User: How does an antibody grip a surface where loops rich in proline, glycine and threonine lie beside hydrophobic strand residues and scattered charges? My target is the archaeal UPF0235 protein IH630_05350.

Target: MPRARDGYTQPTTGGCLIWIDASPGASKTETTGVNQWRKALQIKIAAQPKEGEANEELVRFISEALSIPRKGIEIVSGHRSSSKVIMVPMTEERVLRIFGE

Starting antibody Fv: VH: EVQLQESGPSLVKPSQTLSLTCSVTGDSVTDLVGSWIRKFPGNKLEYMGYITVDGATYYHPSLKSRISITRDTSKNQYYLQLNSVTTEDTATYYCASNNGSVWGAGTTVTVSS VL: DIVLTQSPATLSVTPGDSVSLSCRASQSVKSFLHWYQQKSHESPRLLIKYASTLESGIPSRFSGSGSGTDFTLSINSVETEDFGMYFCQQTRSAGLTFGGGTKLEIK

Here is the predicted structure of the unmutated complex.
């Protein structure tokens, strides 16, 4: 069995999974903390709740925060949901260093 | 457009080290995940391992004691080393990128005395 | 160790038929299941990622479904360029296991 998830991240093939609780309609895209109950990174999204726009802004934000190209970031699940899972092509250690535990 | 090309020997003797190169054009290896996959006679595929954009490596558990995946950012290349080869390592070897969206053409390696 | 079992091993069809290829995992892989096509003398080509997401540039006659342990690749109205091998791959665990493949051939 794969290792159970400890927080909002999990190591995976090719990098790291990140569980995100996204809130569109904000004035600025930013992390706002970790939801300990949901084990998710909370992110407010400066884009309309329209599917393509919010997802595009989320990917842009993650790309800049982790210094990785957008094409390496994949939405694994939650394309039409506030609860999303993304895959990034870097180690869990680096993700946690940037976004915190 | 990212392109990948494998190169290396087509014949390796048992107990030697297999060394292959993957040359990358159209993007930097520092922005890609580099993977090695092989196909055995009989069409069985095996994912050998990968190297992430931040340089961390992951290897198939059955190969971990004898595999090494590295890269050279100045030459824009990935490398595969497989130590102590046997005839069971005879296969077509592929490099791939972007989680399997881009593949090289493959290079066939025969392990034989 | 997650084993992927593909069935049938060989599927003989006439162009225009619609087909479904099965991949069953020995343990849940959730949605971390991907489908590849490999034609003779070509490299594998990614068709479907994360069980149901169509890869860019892949014709819409291809679709994927399933989660957990049971997965299906469907081809609606097979075309002559579709004949070849089809492999599933799981990326939930470090084994990154491929299935044994299904050969799609002309009847």
């Amino acid at each position: 069995m794969p290792r159970a998830r400890d927080g909002y991240t999990q190591p995976t093939t090719g990098g790291c999974l990140i569980w995100i609780d996204a809130s569109p309609g904000a004035s600025k895209t930013e992390t706002t903390g970790v939801n300990q109950w949901r084990k998710a990174l909370q992110i407010k999204i400066a884009a309309q709740p329209k599917e393509g726009e919010a997802n595009e802004e989320l990917v842009r934000f993650i790309s800049e925060a982790l210094s990785i190209p957008r094409k390496g970031i994949e939405i694994v699940s939650g394309h039409r949901s506030s609860s999303k899972v993304i895959m990034v092509p870097m180690t869990e250690e680096r993700v946690l260093r940037i976004f915190g535990e | 457009e990212v392109q990948l090309q494998e190169s290396g020997p087509s014949l390796v003797k048992p107990s030697q080290t297999l060394s292959l190169t993957c040359s990358v054009t159209g993007d930097s290896v520092t922005d890609l995940v580099g993977s090695w996959i092989r196909k055995f006679p009989g069409n069985k595929l095996e994912y050998m391992g990968y190297i992430t954009v931040d340089g961390a490596t992951y290897y198939h558990p059955s190969l971990k004691s004898r595999i090494s995946i590295t890269r050279d950012t100045s030459k824009n290349q990935y490398y595969l080393q497989l130590n102590s080869v046997t005839t069971e390592d005879t296969a077509t070897y592929y490099c791939a990128s972007n989680n399997g969206s881009v593949w090289g053409a493959g290079t066939t390696v025969t392990v034989s005395s | 160790d997650i084993v992927l079992t593909q069935s049938p091993a060989t599927l003989s069809v006439t162009p225009g038929d619609s087909v479904s290829l099965s991949c069953r995992a020995s343990q849940s892989v959730k949605s971390f299941l991907h489908w590849y096509q490999q034609k003779s003398h070509e490299s594998p080509r990614l068709l479907i990622k994360y069980a149901s997401t169509l890869e860019s540039g892949i014709p819409s006659r291809f679709s994927g479904s399933g989660s957990g342990t049971d997965f299906t690749l469907s081809i609606n109205s097979v075309e002559t360029e579709d004949f070849g091998m089809y492999f599933c791959q799981q990326t939930r665990s470090a084994g990154l296991t491929f299935g044994g493949g299904t050969k799609l051939e002309i009847k």

Reply: It has to cover nonpolar surface while finding partners for the polar groups it buries. Every structure and binding effect here comes from computation, not experiment. Numbering is sequential along each chain. HC and LC mark the binder's heavy and light chains, and other residues are the target's.

User: HC Asp27 forms a salt bridge with target Lys71, while HC Asp54 hydrogen-bonds to Thr91 and touches Met90 and Arg94. Does changing HC aspartate 27 to valine and HC aspartate 54 to serine make the binder stickier?

Reply: No, it is predicted to be far less sticky. Its placement is too uncertain to read contacts from, though losing both carboxylates may cost polar pairings.

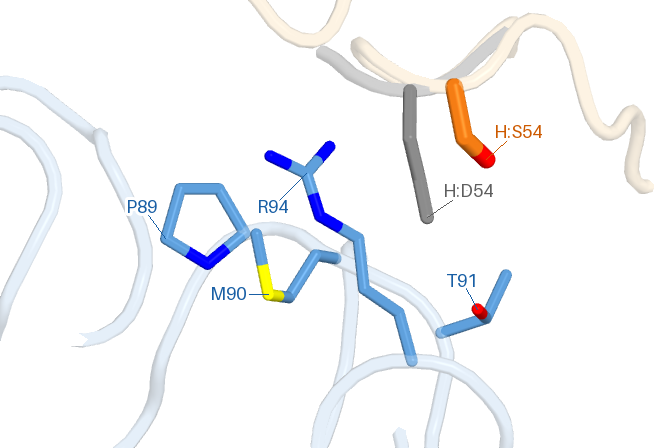
HC aspartate 54 to serine, overlaid on the earlier pose near target Met90, Thr91 and Arg94, with the old side chain gray, the new orange and the target blue. Only one of the repeated predictions is pictured each time, with dashes for its possible hydrogen bonds; the text goes by what most predictions agree on, which may be fewer bonds.

User: HC Val33 rests against Pro89, and HC Thr52 grazes Gly14, Pro89 and Met90. What is the expected effect of HC valine 33 to threonine with HC threonine 52 to leucine?

Reply: Essentially none is expected, so the starting design stays. The leucine covers Gly14, Gly15 and Pro89 through Thr91, but HC Thr33 hardly reaches Pro89. Gain and loss may cancel.

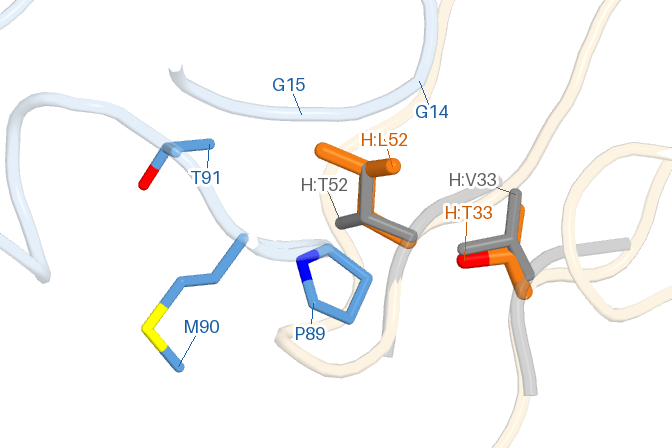
HC threonine 52 to leucine and HC valine 33 to threonine, near target Gly14 and Pro89.

User: LC Ser93 lightly brushes Pro2 and Thr13. If we change LC serine 93 to alanine, and revisit HC with aspartate 27 to threonine and threonine 52 to serine, does the binder hold on differently?

Reply: Yes, it is predicted to lose much of its hold. No reliable arrangement emerges. Losing the Lys71 salt bridge could contribute, but the edits cannot be separated.

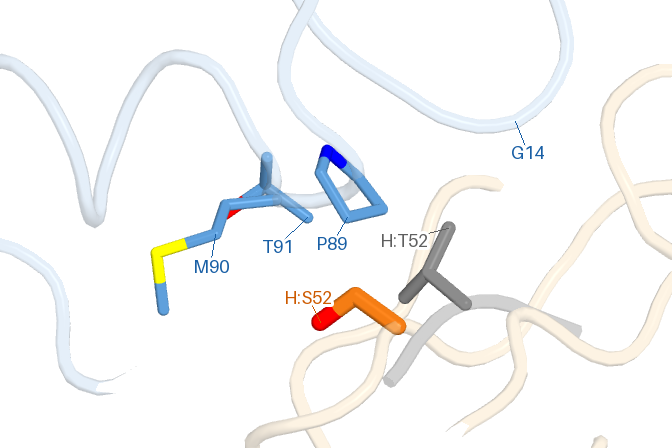
HC threonine 52 to serine, near target Gly14, Pro89 and Met90.

User: LC Lys49 pairs with Glu74, and LC Tyr50 hydrogen-bonds to that glutamate while lying against Val76. Give a verdict on LC lysine 49 to arginine, LC tyrosine 50 to valine and HC aspartate 27 to glycine.

Reply: Much looser in the prediction, with no dependable geometry. Disturbing the partners of both Glu74 and Lys71 is a plausible cause.

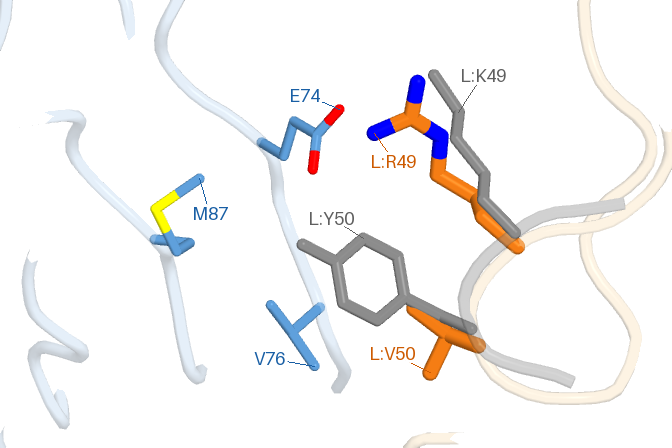
LC tyrosine 50 to valine and LC lysine 49 to arginine, overlaid on the earlier pose near target Glu74 and Val76.

User: At that same Glu74 contact, does LC tyrosine 50 to histidine alone make it stickier?

Reply: No, far less sticky as modelled. The placement is uncertain, but the shorter histidine probably cannot reproduce both tyrosine's hydrogen bond and its packing.

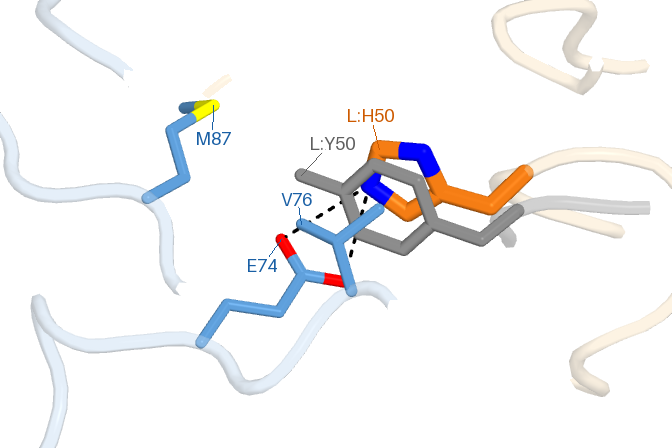
LC tyrosine 50 to histidine, near target Glu74, Val76 and Met87.

User: LC Arg92 has no lasting target contact. What should I expect from LC arginine 92 to tyrosine?

Reply: It is expected to enhance binding, and this variant becomes the best design so far. The tyrosine lies against Gln10 and makes a backbone hydrogen bond with it, although HC Asp54 loses touch with Arg94. A ring may settle here more readily than a flexible, charged chain.

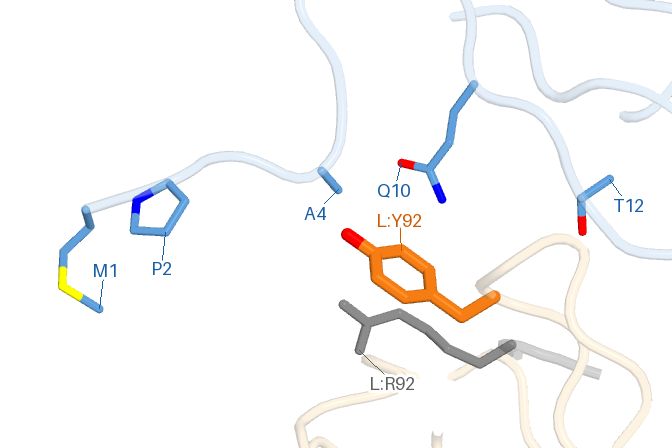
LC arginine 92 to tyrosine, near target Pro2, Gln10 and Thr12.

User: With LC Tyr92 on Gln10, LC Ser93 now makes a backbone hydrogen bond to Thr13. Does the hold change with LC tyrosine 92 to arginine and LC serine 93 to tyrosine?

Reply: Yes, the predicted hold weakens greatly. Both new residues contact Pro2, but the Gln10 contacts disappear, along with backbone bonds to Thr13 and LC Tyr50's bond to Glu74. Those losses likely outweigh the new packing.

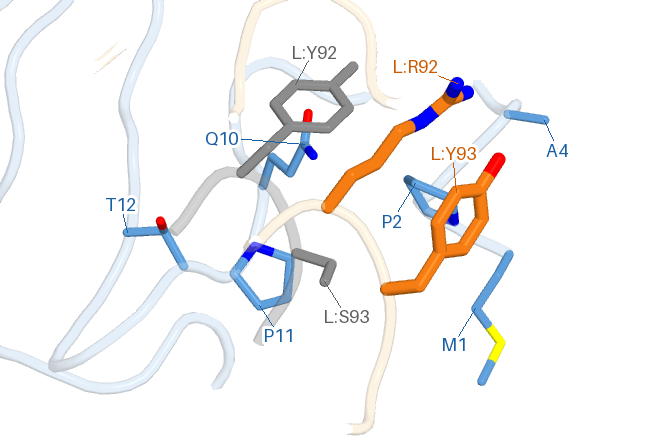
LC tyrosine 92 to arginine and LC serine 93 to tyrosine, near target Pro2 and Gln10.

User: Tighter, looser or the same if only Lys71's partner changes, HC aspartate 27 to isoleucine?

Reply: Far looser, by prediction. The geometry is unreliable, but a branched hydrocarbon is probably a poor neighbor for the charged lysine.

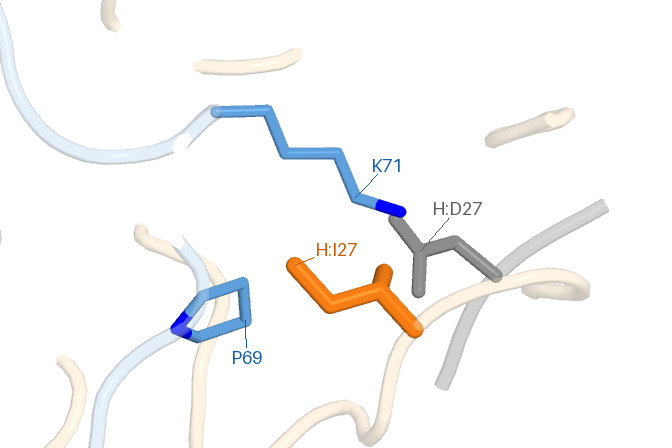
HC aspartate 27 to isoleucine, near target Pro69 and Lys71.

User: In the best design so far, LC Leu96 only skims Thr13. Does LC leucine 96 to alanine make it stickier?

Reply: Yes, it is predicted to be stickier, and the edit is kept. The alanine nestles against Thr13 with a backbone hydrogen bond. LC Ala94 also gains a bond to Thr13 and LC Tyr92 one to Gln10, while LC Gly95 and HC Asp54 lose bonds. Less bulk may let the loop reseat around Thr13.

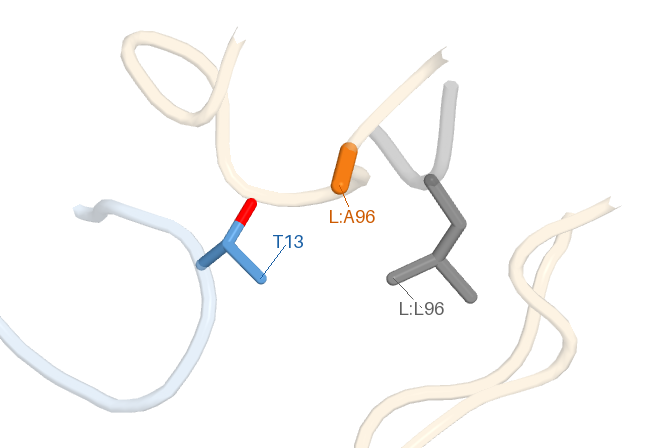
LC leucine 96 to alanine, beside target Thr13.

User: What is the expected effect of HC aspartate 27 to glutamine with LC tyrosine 92 to leucine, replacing the partners of Lys71 and Gln10?

Reply: Little change is expected, and neither edit is kept. The glutamine only grazes Pro69, the leucine skims Gln10 through Thr12, and HC Val53 gains contact with Met90. The contacts do not explain this tolerance, but the salt bridge appears dispensable in this variant.

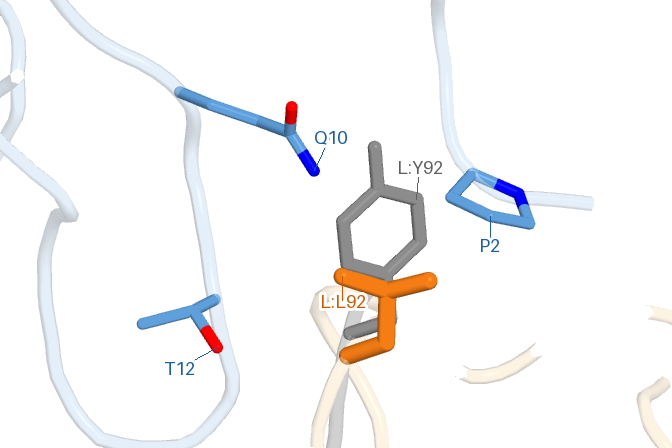
LC tyrosine 92 to leucine, near target Pro2, Gln10 and Thr12.

User: HC Val53 touches Pro89, and their backbones hydrogen-bond. Does HC valine 53 to isoleucine alter the hold?

Reply: Not really; the modelled hold is similar, so valine stays. Isoleucine keeps those contacts and reaches Ile68, apparently for little gain.

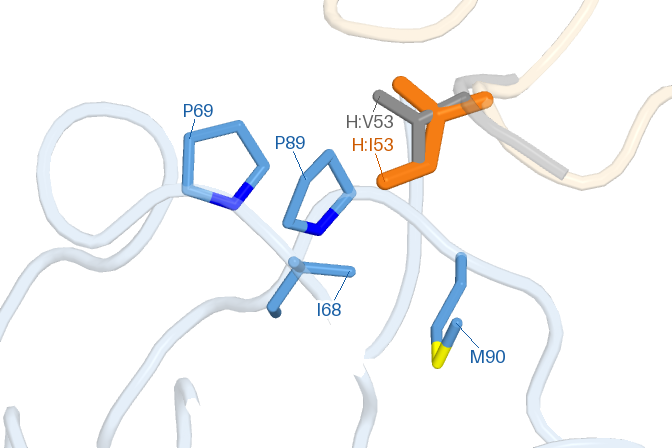
HC valine 53 to isoleucine, near target Ile68 and Pro89.

User: LC Ser93 bonds to Thr13 through its backbone, while LC Gly95 scarcely meets it. What is the verdict on LC serine 93 to tyrosine with LC glycine 95 to leucine?

Reply: Predicted tighter, and both edits carry forward. The tyrosine keeps the Thr13 bonds and covers Pro2, the leucine remains marginal, and LC Tyr92 reaches Leu17. HC Tyr50 loses a bond to Gly14. Unlike in the earlier LC Tyr93 variant, the Gln10 and Thr13 contacts survive, which may let the added packing pay off.

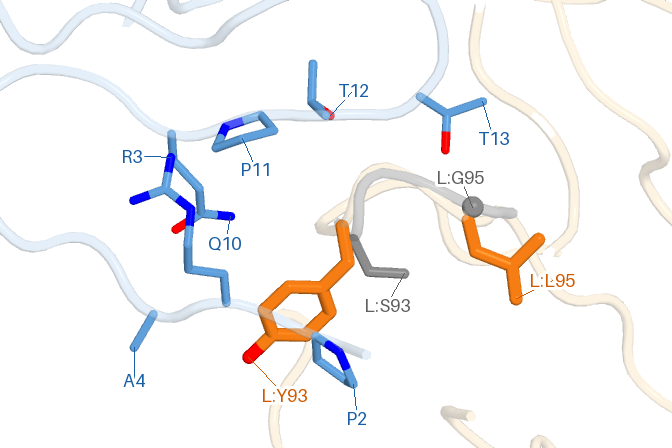
LC serine 93 to tyrosine and LC glycine 95 to leucine, near target Pro2 and Thr13.

User: HC Asp31 touches Pro69, LC Tyr93 covers Pro2, and LC Ala94 bonds to Thr13. Is the binder stickier with HC aspartate 31 to glutamate, LC tyrosine 93 to histidine and LC alanine 94 to tyrosine?

Reply: No, it is computed to be far less sticky, despite a new salt bridge from the glutamate to Lys71. The histidine meets Met1 instead of Pro2, HC Thr52 leaves Pro89, and LC Tyr92 leaves Leu17. Lost packing may matter, though it hardly explains so large a drop.

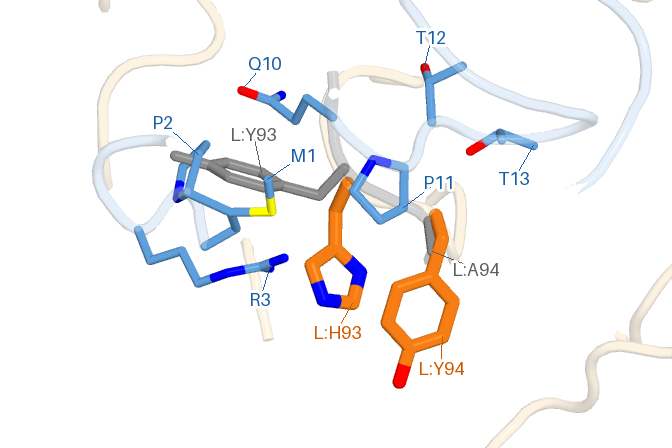
LC tyrosine 93 to histidine and LC alanine 94 to tyrosine, near target Met1, Pro2 and Thr13.

User: LC Phe32 lies against Leu17 and Val76. What should follow from LC phenylalanine 32 to proline, together with LC tyrosine 93 to arginine and LC alanine 94 to proline at the Thr13 contact?

Reply: No real effect on binding is expected, so none is adopted. LC Pro32 retains only Val76, the arginine bonds to Arg3's backbone, and LC Pro94 trades the Thr13 bond for contact with Pro11 and Thr12. These exchanges seem to balance.

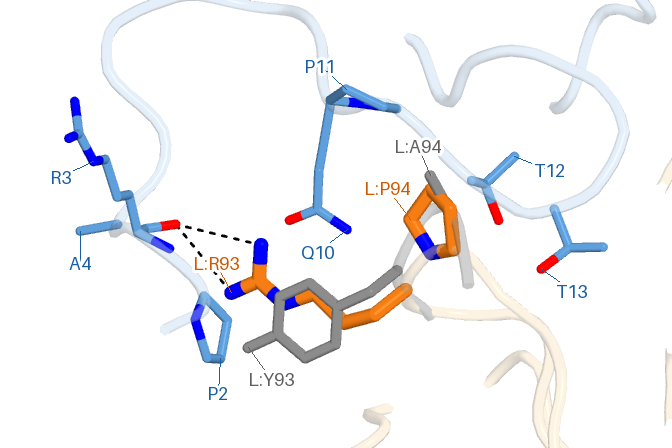
LC tyrosine 93 to arginine and LC alanine 94 to proline, near target Arg3, Pro11 and Thr12.

User: HC Val53 now touches Ile68 and Pro89, HC Ala56 grazes target Thr91, and LC Thr91 bonds to Thr12 and Thr13. Does the hold differ with HC valine 53 to leucine, HC alanine 56 to glycine and LC threonine 91 to serine?

Reply: Yes, this variant is predicted to hold on better and becomes the best design so far. The leucine keeps valine's contacts, the serine adds backbone bonding to Thr13, and HC Asp54 regains its bonds to target Thr91. Smaller residues may help both loops settle, but no single edit can take the credit.

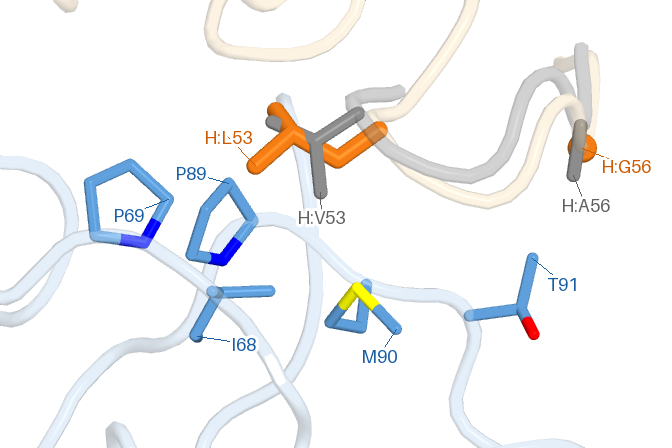
HC valine 53 to leucine and HC alanine 56 to glycine, near target Ile68, Pro89 and Thr91.

User: HC Tyr50 bonds to Thr12's backbone and covers Thr13 and Gly14. Is HC tyrosine 50 to histidine tighter, looser or the same?

Reply: About the same in the prediction, so tyrosine stays. Histidine covers the same residues and bonds to Gly14's backbone instead, probably an even trade.

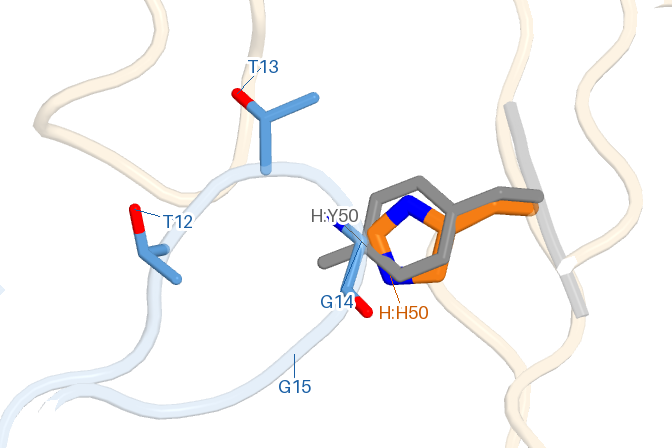
HC tyrosine 50 to histidine, near target Thr12, Thr13 and Gly14.

User: Which design is best overall?

Reply: The one carrying HC Leu53 and Gly56 with LC Ser91, Tyr92, Tyr93, Leu95 and Ala96. It is predicted to bind far better than the start, with a confidently modelled interface.

Its sequence: VH: EVQLQESGPSLVKPSQTLSLTCSVTGDSVTDLVGSWIRKFPGNKLEYMGYITLDGGTYYHPSLKSRISITRDTSKNQYYLQLNSVTTEDTATYYCASNNGSVWGAGTTVTVSS VL: DIVLTQSPATLSVTPGDSVSLSCRASQSVKSFLHWYQQKSHESPRLLIKYASTLESGIPSRFSGSGSGTDFTLSINSVETEDFGMYFCQQSYYALATFGGGTKLEIK

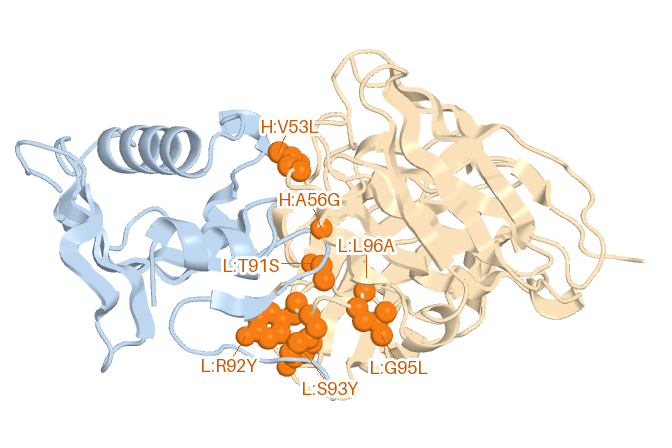
The final complex, with the target pale blue, the binder pale orange and side chains that differ from the start as orange spheres.

User: What does this target want from a binder?

Reply: The predictions favor an LC third binding loop whose backbone hydrogen-bonds to Thr12 and Thr13. Small LC Ala96 helps there, as does aromatic LC Tyr92 against Gln10. LC Tyr93 over Pro2 and LC Ser91 are supported only in combination with other edits.

Elsewhere they favor LC Tyr50 beside LC Lys49 at Glu74, an aliphatic side chain at HC 53 against Ile68 and Pro89, and a polar one at HC 27, either aspartate or, in one combination, glutamine. HC Asp54 supplies hydrogen bonds to target Thr91.

They argue against a branched hydrophobe at HC 27, a shorter side chain at LC 50, and assuming that extra contacts or a new salt bridge must strengthen binding.